# Stepwise changes to a nanobody against an FHA domain-containing protein

The target is an FHA domain-containing protein from Gammaproteobacteria.

Target sequence: MAKFSVYSIGRSAEVDVQLSDSTVSRSHAELLITADGKYYLSDCNSSAGTYVVKGATKTAIKQAYVEQLDSLCFGDYQVTLQQLLSKIEQGSKLAKQLEPSAKDELPSGPVHRDPSSGEIIGDK

Starting nanobody, numbered sequentially along the chain: QVQLVESGGGVVQTGDSLMLSCTVSGHTSGIFLSGWFRQTPRKQREFVAAITSRAGNTIYGNSVKGRFTVSRDNAKNMVYLRMNSLKPEDTAVYFCAVTIRKLRVDITPESIDYWGQGTQVTVSS

This is the structural model for those sequences.
């Protein structure tokens, strides 16, 4: 059975990795982690572009394999893939705490995300 | 409240091509990934191919890579699977599948939020 992970990247609160920079599109890019552990970065037709920086060379990409030590630019926001992966891991752990497995899909009643407690109580 | 209806299955010969279609309807906002699984009797559903709703990134299972192409038509709310160079081992019920989750994950039957009813593909040797 093939395994892979897909993470959205952008300025929107709805993405998996939120980047707070005005040059970052709301839905800017996607990172695919393949079953054999490779990283594939895809631009989502962002306004300011997605770039891979290798040494002094900054290259615009639509889709490219990237490595953990590569510097990436989402618009003007620069981050290494390694740093981006750390944000994903932290976000994934927090999301599991806030979204009980079965209840997150079909919470009953009028509950929604409670920003003060951080727990989703019987609602999405 | 997403409904998925597959079509295009049938009986074909080894080496043939076939295109499956999936009509996606209902509350389609928030769909993160659409794709295809397949199943033979008494086995778990096997991942075949998927496409992400925003970037259009395509992902393939190893057994179909290079032979199958997943695509979609957003105007018609359709997801397609073009299957080329079909082999007898591709014989299965093919299911359209959709997930609305966006945090990680392994693509397994357990991670899918909505399933179609399936369409049979039979490849004769």
């Amino acid at each position: 059975m093939a395994k892979f992970s897909v993470y959205s990247i952008g300025r929107s609160a709805e993405v998996d990795v939120q980047l707070s920079d005005s040059t970052v599109s709301r839905s800017h890019a996607e990172l695919l982690i393949t079953a054999d552990g490779k990283y594939y970065l895809s631009d989502c037709n962002s306004s300011a572009g997605t770039y891979v920086v290798k040494g002094a060379t900054k290259t615009a990409i639509k889709q490219a394999y990237v490595e953990q030590l590569d510097s990436l630019c989402f618009g003007d926001y620069q981050v290494t893939l390694q740093q981006l992966l750390s944000k994903i891991e932290q976000g994934s752990k927090l999301a599991k705490q806030l979204e009980p497995s079965a209840k997150d899909e079909l919470p009953s009643g009028p509950v929604h995300r409670d920003p003060s407690s951080g727990e989703i109580i019987g609602d999405k | 409240q997403v409904q998925l209806v597959e079509s295009g299955g049938g009986v074909v010969q080894t080496g043939d091509s076939l295109m499956l279609s999936c009509t996606v309807s209902g509350h389609t906002s928030g769909i993160f990934l659409s794709g295809w699984f397949r199943q033979t009797p008494r086995k778990q559903r096997e991942f075949v191919a998927a496409i992400t709703s925003r970037a259009g990134n395509t992902i393939y299972g190893n057994s179909v890579k290079g032979r199958f192409t997943v695509s979609r038509d957003n105007a018609k709310n359709m997801v397609y699977l073009r299957m080329n160079s079909l082999k007898p081992e591709d014989t299965a019920v093919y299911f359209c599948a959709v997930t609305i989750r966006k945090l990680r994950v392994d693509i397994t039957p357990e991670s899918i939020d909505y399933w179609g009813q399936g369409t049979q593909v039979t490849v004769s040797s």

Every structure and binding outcome described here is computed, and none is measured.

Step 1. In the nanobody's CDR3, the replacements are Leu103 to Val and Val105 to Ile. The starting design has no reliable pose, so neither old residue has known contacts. The pair is predicted to bind worse. The variant also fails to settle on the target, leaving no contacts to explain the result. The starting design remains the incumbent, the best so far.

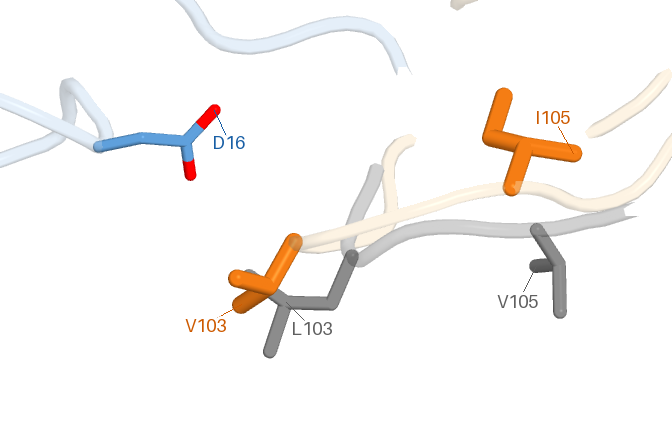
Nanobody Val105 to Ile and Leu103 to Val are shown with target Asp16, with old side chains in gray (overlaid on the new pose), new ones in orange and target residues in blue. Each close-up shows one of several predicted models, with close polar atoms joined by dashes; only those that persist from model to model count as bonds in the text.

Step 2. The same two replacements are joined by Phe32 to Arg in CDR1 and Arg104 to Asp in CDR3, again with no known contacts beforehand. Predicted affinity is higher, and this variant becomes the incumbent. A defined pose appears, in which Arg32 forms a salt bridge with target Asp16 and hydrogen bonds to the backbone of target Val6. Asp104 hydrogen bonds to target Ser5. Val103 and Ile105 make backbone-to-backbone hydrogen bonds with target Val6 and Phe4, respectively, while packing against target Tyr7 and Phe4. CDR3 thus seems to pair with the target like an added beta strand. Since Val103 and Ile105 did not help on their own, one or both charged residues probably enable this arrangement.

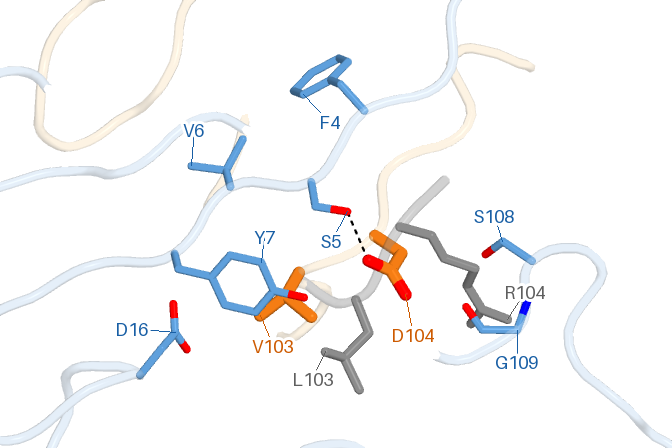
Nanobody Arg104 to Asp and Leu103 to Val are shown with target Phe4 through Tyr7 and Asp16, with the old nanobody overlaid on the new pose.

Step 3. Further along CDR3, the replacements are Ile107 to Leu and Thr108 to Ile. Ile107 pairs its backbone with target Ala2 and packs against target Phe4, while Thr108 has no consistent contact. The variant comes out ahead in the prediction, and both changes are kept. Leu107 retains the old contacts and also packs against target Ala2, and Ile108 reaches target Met1. As the pose adjusts, nanobody Asn57 meets target Leu32. Fuller nonpolar coverage of the target's N-terminus is a plausible reason for the gain.

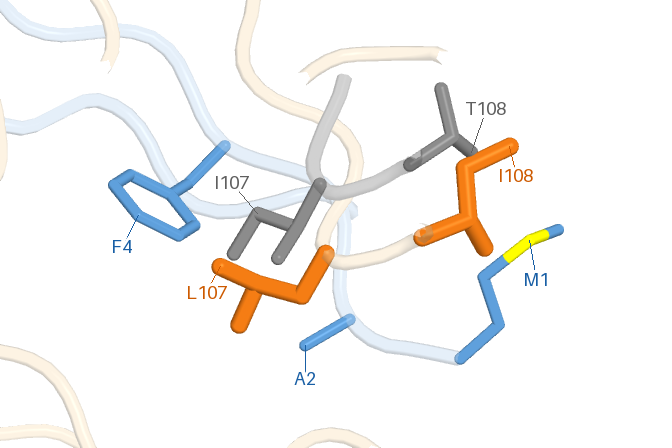
Nanobody Ile107 to Leu and Thr108 to Ile are shown with target Met1, Ala2 and Phe4.

Step 4. This step tries Asp104 to Gly and Asp106 to Tyr in CDR3. Asp104 hydrogen bonds to target Ser5, and Asp106 rests against target Met1 and Lys3. The pair is expected to reduce affinity sharply and is dropped. Tyr106 hydrogen bonds to target Lys3, but Gly104 only grazes the target, and nanobody Val103 loses its backbone bond to target Val6. Flexible glycine may loosen the strand pairing, and tyrosine gives up a negative charge beside a lysine, so either could be responsible.

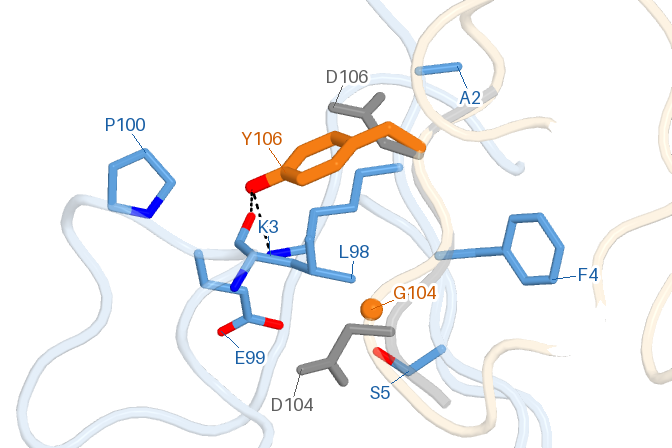
Nanobody Asp106 to Tyr and Asp104 to Gly are shown with target Ala2 through Ser5 and Leu98 through Pro100, with the old nanobody overlaid on the new pose.

Step 5. The replacements are Asn57 to Ser in CDR2 and Val103 to Pro in CDR3. Asn57 hydrogen bonds to target Glu30, Ser42 and Gln63 and lies against target Leu32 and Tyr40. Val103 pairs with target Val6 and touches target Tyr7. Predicted affinity is lower, so the incumbent stands. Pro103 preserves the valine's contacts, whereas Ser57 keeps only the bond to target Ser42. The likelier cause is therefore the serine, which is shorter than asparagine and lacks an amide that can both donate and accept hydrogen bonds.

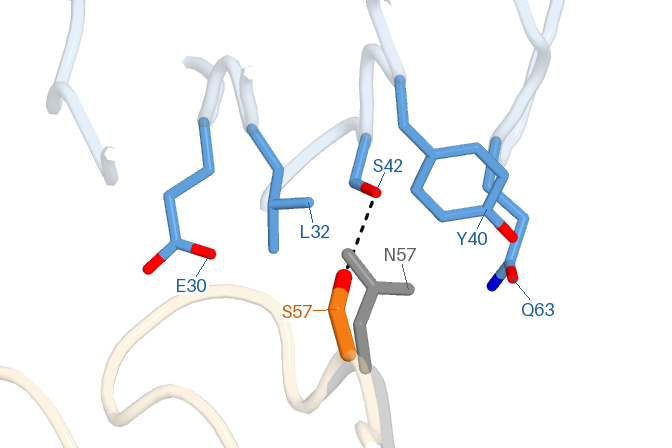
Nanobody Asn57 to Ser is shown with target Glu30, Leu32, Tyr40, Ser42 and Gln63.

Step 6. Ser53 to Asn, Ala55 to Ser and Asn57 to Phe in CDR2 accompany Val103 to Ala in CDR3. Ser53 brushes target Glu30, Ala55 packs against it and bonds to it through the backbone, and Asn57 and Val103 have the contacts just described. The set comes out behind in the prediction and is discarded. Ser55 adds hydrogen bonds to target Glu30 and Gln63, Ala103 keeps the old contacts, and Asn53 has no steady partner. Phe57 packs against target Leu32 and Tyr40 but loses the asparagine's hydrogen bonds. This fits a need for polarity at position 57, although the other changes cloud the comparison.

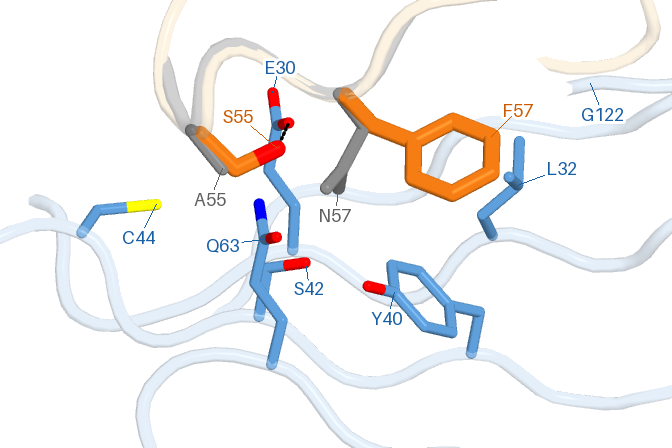
Nanobody Asn57 to Phe and Ala55 to Ser are shown with target Glu30, Leu32, Tyr40, Ser42 and Gln63, with the old nanobody overlaid on the new pose.

Step 7. Here the replacements are Leu33 to Val in CDR1 and Ile100 to Gln in CDR3. Leu33 packs against target Phe4, and Ile100 makes no lasting contact. The variant is predicted to bind much better and takes over as the incumbent. Val33 still touches target Phe4, Gln100 still has no steady partner, and a shift in pose lets nanobody Arg32 pack against target Val6. The smaller valine may allow closer seating, but the contacts explain little of so large a gain.

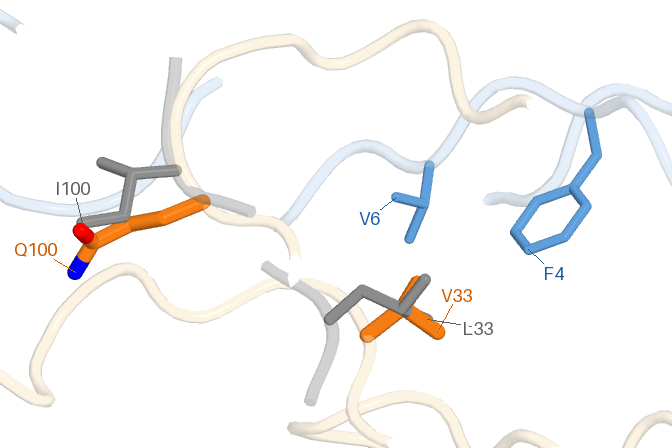
Nanobody Leu33 to Val and Ile100 to Gln are shown with target Phe4 and Val6.

Step 8. Arg54 to Val in CDR2 is combined with Leu107 to Phe in CDR3. Arg54 lies against target Ser8 and hydrogen bonds to target Ser27, while Leu107 holds target Ala2 and Phe4. The combination is predicted to be strongly deleterious and is not kept. Val54 touches target Cys44 instead, and Phe107 retains only the packing on target Phe4. Nanobody Val103 also loses its backbone bond to target Val6. The bulky ring may pry CDR3 off the strand, and valine cannot supply the arginine's polar reach.

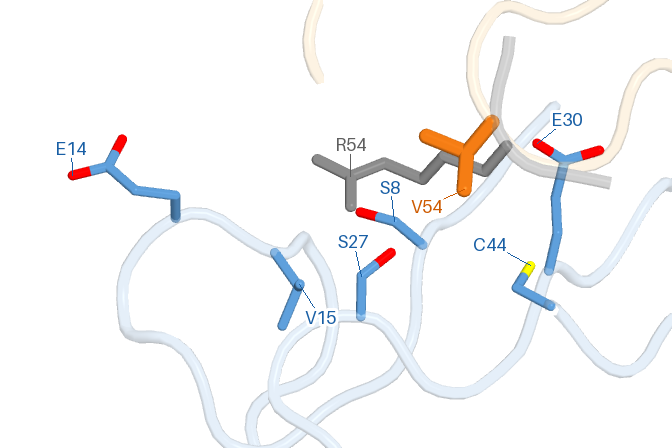
Nanobody Arg54 to Val is shown with target Ser8, Ser27, Glu30 and Cys44.

Step 9. The replacements are Arg32 to Pro, Ser53 to Thr, Asp104 to Ser and Leu107 to Ala, spanning all three CDRs. In that order, the old residues engage target Asp16 and Val6, graze target Glu30, bond to target Ser5, and hold target Ala2 and Phe4. Predicted affinity is far lower, leaving the incumbent unchanged. Pro32 and Thr53 have no stable contacts, Ser104 hardly reaches the strand, and Ala107 lets go of target Phe4. Nanobody Val103 again unpairs from target Val6. Losing the salt bridge and nonpolar packing together probably costs much, but no single replacement can be blamed.

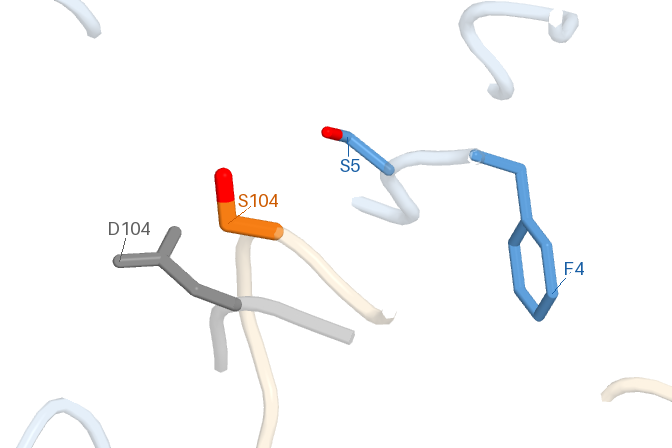
Nanobody Asp104 to Ser is shown with target Phe4 and Ser5, with the old nanobody overlaid on the new pose.

Step 10. This variant carries Ile59 to Tyr in CDR2 and Asp104 to Asn in CDR3. Ile59 sits against target Phe4, and Asp104 bonds to target Ser5. The pair is expected to reduce affinity and is set aside. Both new residues keep those contacts in a shifted pose, so the contacts offer no explanation. The larger ring or the missing charge might matter.

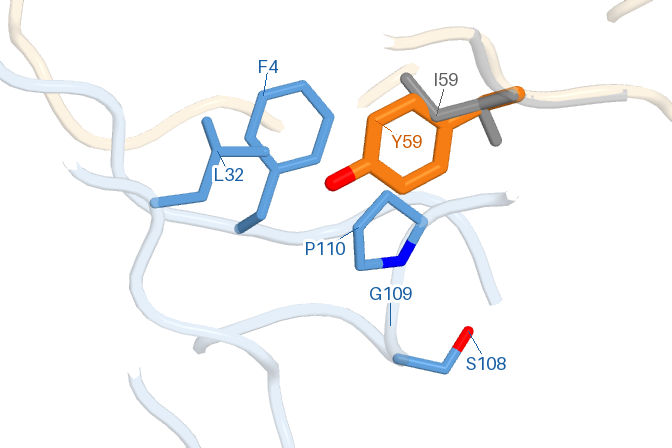
Nanobody Ile59 to Tyr is shown with target Phe4, Leu32 and Ser108 through Pro110, with the old nanobody overlaid on the new pose.

Step 11. Within CDR2, the replacements are Arg54 to Asn and Asn57 to Leu. Arg54 contacts target Ser8 and Ser27. In the current incumbent, Asn57 bonds to target Glu30 and Ser42 and packs against target Leu32 and Tyr40. This design is predicted to bind worse, and neither change is kept. Asn54 preserves the bond to target Ser27 and gains contact with target Glu30, but leaves target Ser8. Leu57 touches target Tyr40 and Gln63 without hydrogen bonding. As with serine and phenylalanine, the lost bonds at position 57 are a likely contributor.

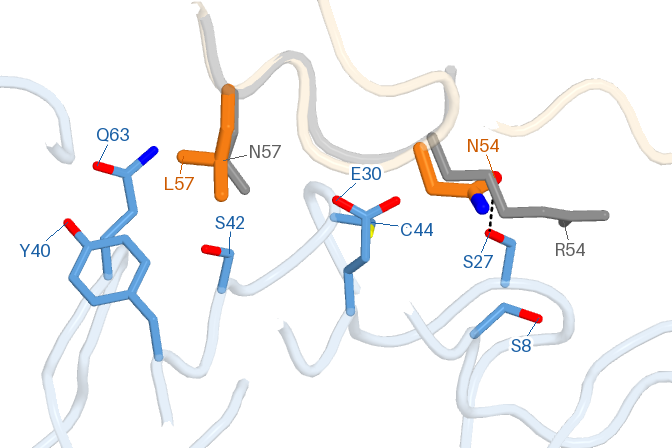
Nanobody Asn57 to Leu and Arg54 to Asn are shown with target Ser8, Ser27, Glu30, Tyr40, Ser42 and Gln63, with the old nanobody overlaid on the new pose.

Step 12. Ile59 to Val in CDR2 is paired with Ile108 to Leu in CDR3. The isoleucines pack against target Phe4 and Met1, respectively. The variant comes out far behind in the prediction and is dropped. Val59, one carbon shorter, only skims target Ala2 and Phe4, and Leu108 has no steady contact. Both changes are chemically conservative, which suggests that length or branching matters closely at one or both positions.

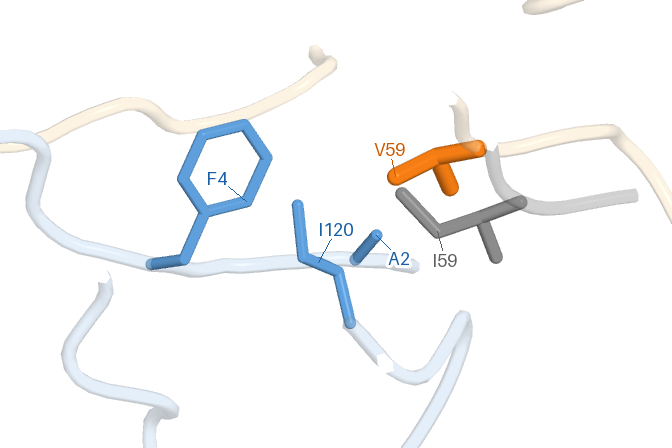
Nanobody Ile59 to Val is shown with target Ala2, Phe4 and Ile120.

Step 13. The replacements are Ile59 to Thr in CDR2 and Leu107 to Val in CDR3. Both old residues pack against target Phe4, and Leu107 also holds target Ala2. The change is expected to reduce affinity greatly, so the incumbent stays. No reliable pose remains from which to read contacts. Shortening both side chains, and making one polar, may leave target Phe4 too poorly covered to anchor the complex.

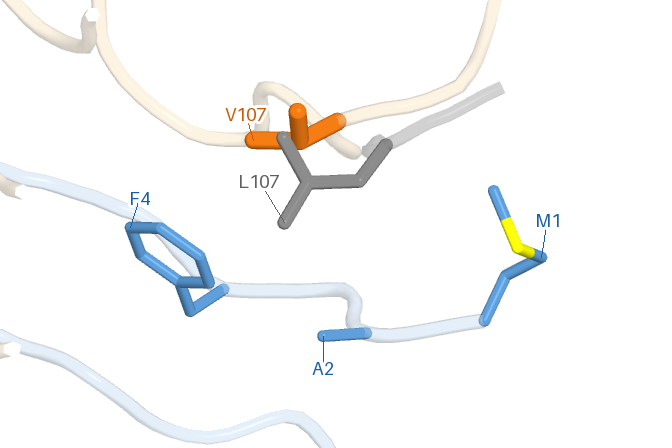
Nanobody Leu107 to Val is shown with target Met1, Ala2 and Phe4, with the variant overlaid on the earlier pose.

Step 14. Arg32 to Lys in CDR1 comes with Arg101 to Thr, Asp104 to Trp and Ile108 to Leu in CDR3. Arg32 engages target Asp16 and Val6, Arg101 has no regular partner, Asp104 bonds to target Ser5, and Ile108 touches target Met1. The set is predicted to bind much worse and is discarded. Lys32 keeps the salt bridge but loses target Val6, and the other new residues make no steady contact. The backbone bonds from nanobody Val103 and Leu107 also disappear. Bulky tryptophan may disrupt the strand pairing, though its effect is not isolated.

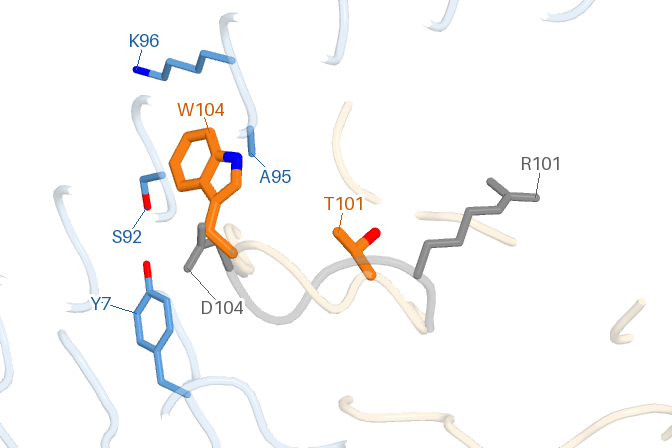
Nanobody Asp104 to Trp and Arg101 to Thr are shown with target Tyr7, Ser92, Ala95 and Lys96, with the old nanobody overlaid on the new pose.

Step 15. In CDR3, the replacements are Arg101 to Gly and Val103 to Pro. Arg101 has no consistent contact, while Val103 pairs with target Val6 and packs against target Tyr7. The pair is expected to enhance affinity and yields a new incumbent. Pro103 keeps both contacts, its carbonyl still able to accept a hydrogen bond, and Gly101 gains none. The contacts do not explain the improvement, but glycine may ease a turn while proline stiffens the entry to the strand. The result also supports Ser57 as the liability in step 5.

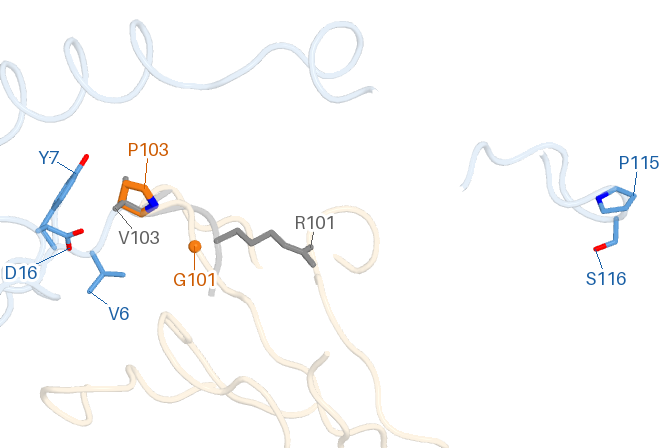
Nanobody Val103 to Pro and Arg101 to Gly are shown with target Val6, Tyr7, Asp16, Pro115 and Ser116.

Step 16. Thr52 to Ile in CDR2 is tried with Asp104 to Ser in CDR3. Thr52 packs against and hydrogen bonds to target Glu30, and Asp104 bonds to target Ser5. Predicted affinity is much lower, and the variant is not kept. Ser104 retains its bond, but Ile52 trades target Glu30 for target Phe4 and Leu32. In the shifted pose, nanobody Arg32, Arg54 and Ala55 all lose packing contacts. Removing a hydroxyl partner of the glutamate may unseat CDR2, although the lost charge at position 104 could also contribute.

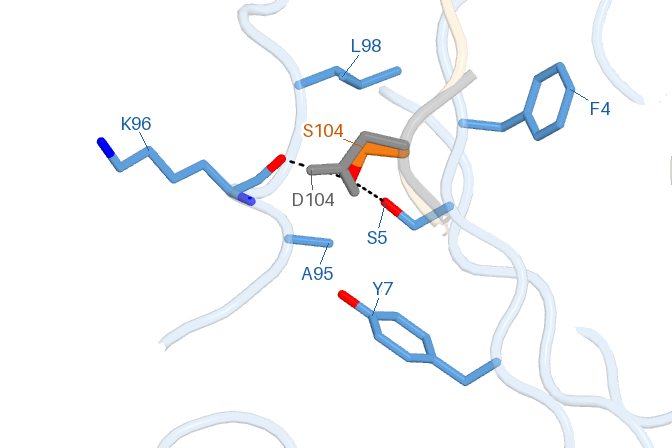
Nanobody Asp104 to Ser is shown with target Phe4, Ser5, Tyr7, Ala95, Lys96 and Leu98, with the old nanobody overlaid on the new pose.

The best design overall is the incumbent from step 15, which carries the replacements from steps 2, 3, 7 and 15. It has a confidently modelled interface and is predicted to bind far better than the starting nanobody.

Final sequence: QVQLVESGGGVVQTGDSLMLSCTVSGHTSGIRVSGWFRQTPRKQREFVAAITSRAGNTIYGNSVKGRFTVSRDNAKNMVYLRMNSLKPEDTAVYFCAVTQGKPDIDLIPESIDYWGQGTQVTVSS

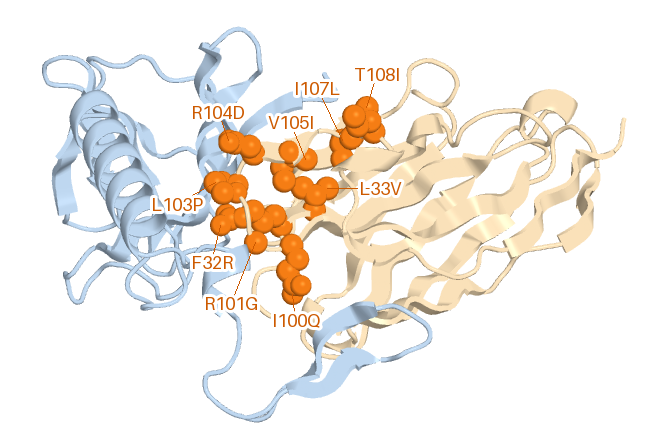
The whole final complex is shown with the target in pale blue, the nanobody in pale orange and side chains that differ from the start as orange spheres.

For this target, the predictions favor a CDR3 that runs along the N-terminal strand, with nanobody Pro103, Ile105 and Leu107 pairing their backbones with target Val6, Phe4 and Ala2. Between them, nanobody Asp104 bonds to target Ser5 and Asp106 lies against target Lys3. Target Phe4 is the nonpolar center and is best served by the aliphatic side chains of nanobody Val33, Ile59, Ile105 and Leu107. Isoleucine is also preferred at nanobody position 108, although its contact with target Met1 is not among those of the final model.

Around this core, the predictions favor polar partners. Nanobody Arg32 bridges to target Asp16 and reaches the target Val6 backbone. Nanobody Thr52, Asn57 and the Ala55 backbone hydrogen bond to target Glu30, with Asn57 also bonding to target Ser42 and Arg54 to target Ser27.

The predictions disfavor smaller or aromatic side chains at nanobody positions 59 and 107, the loss of Arg32 or Asp104, and changes that strip hydrogen bonds from positions 52, 54 and 57. Each preference comes from replacements made in groups, so it is tentative for any single position. One warning recurs: every posed variant that loses the backbone bond between nanobody position 103 and target Val6 is predicted to bind much worse.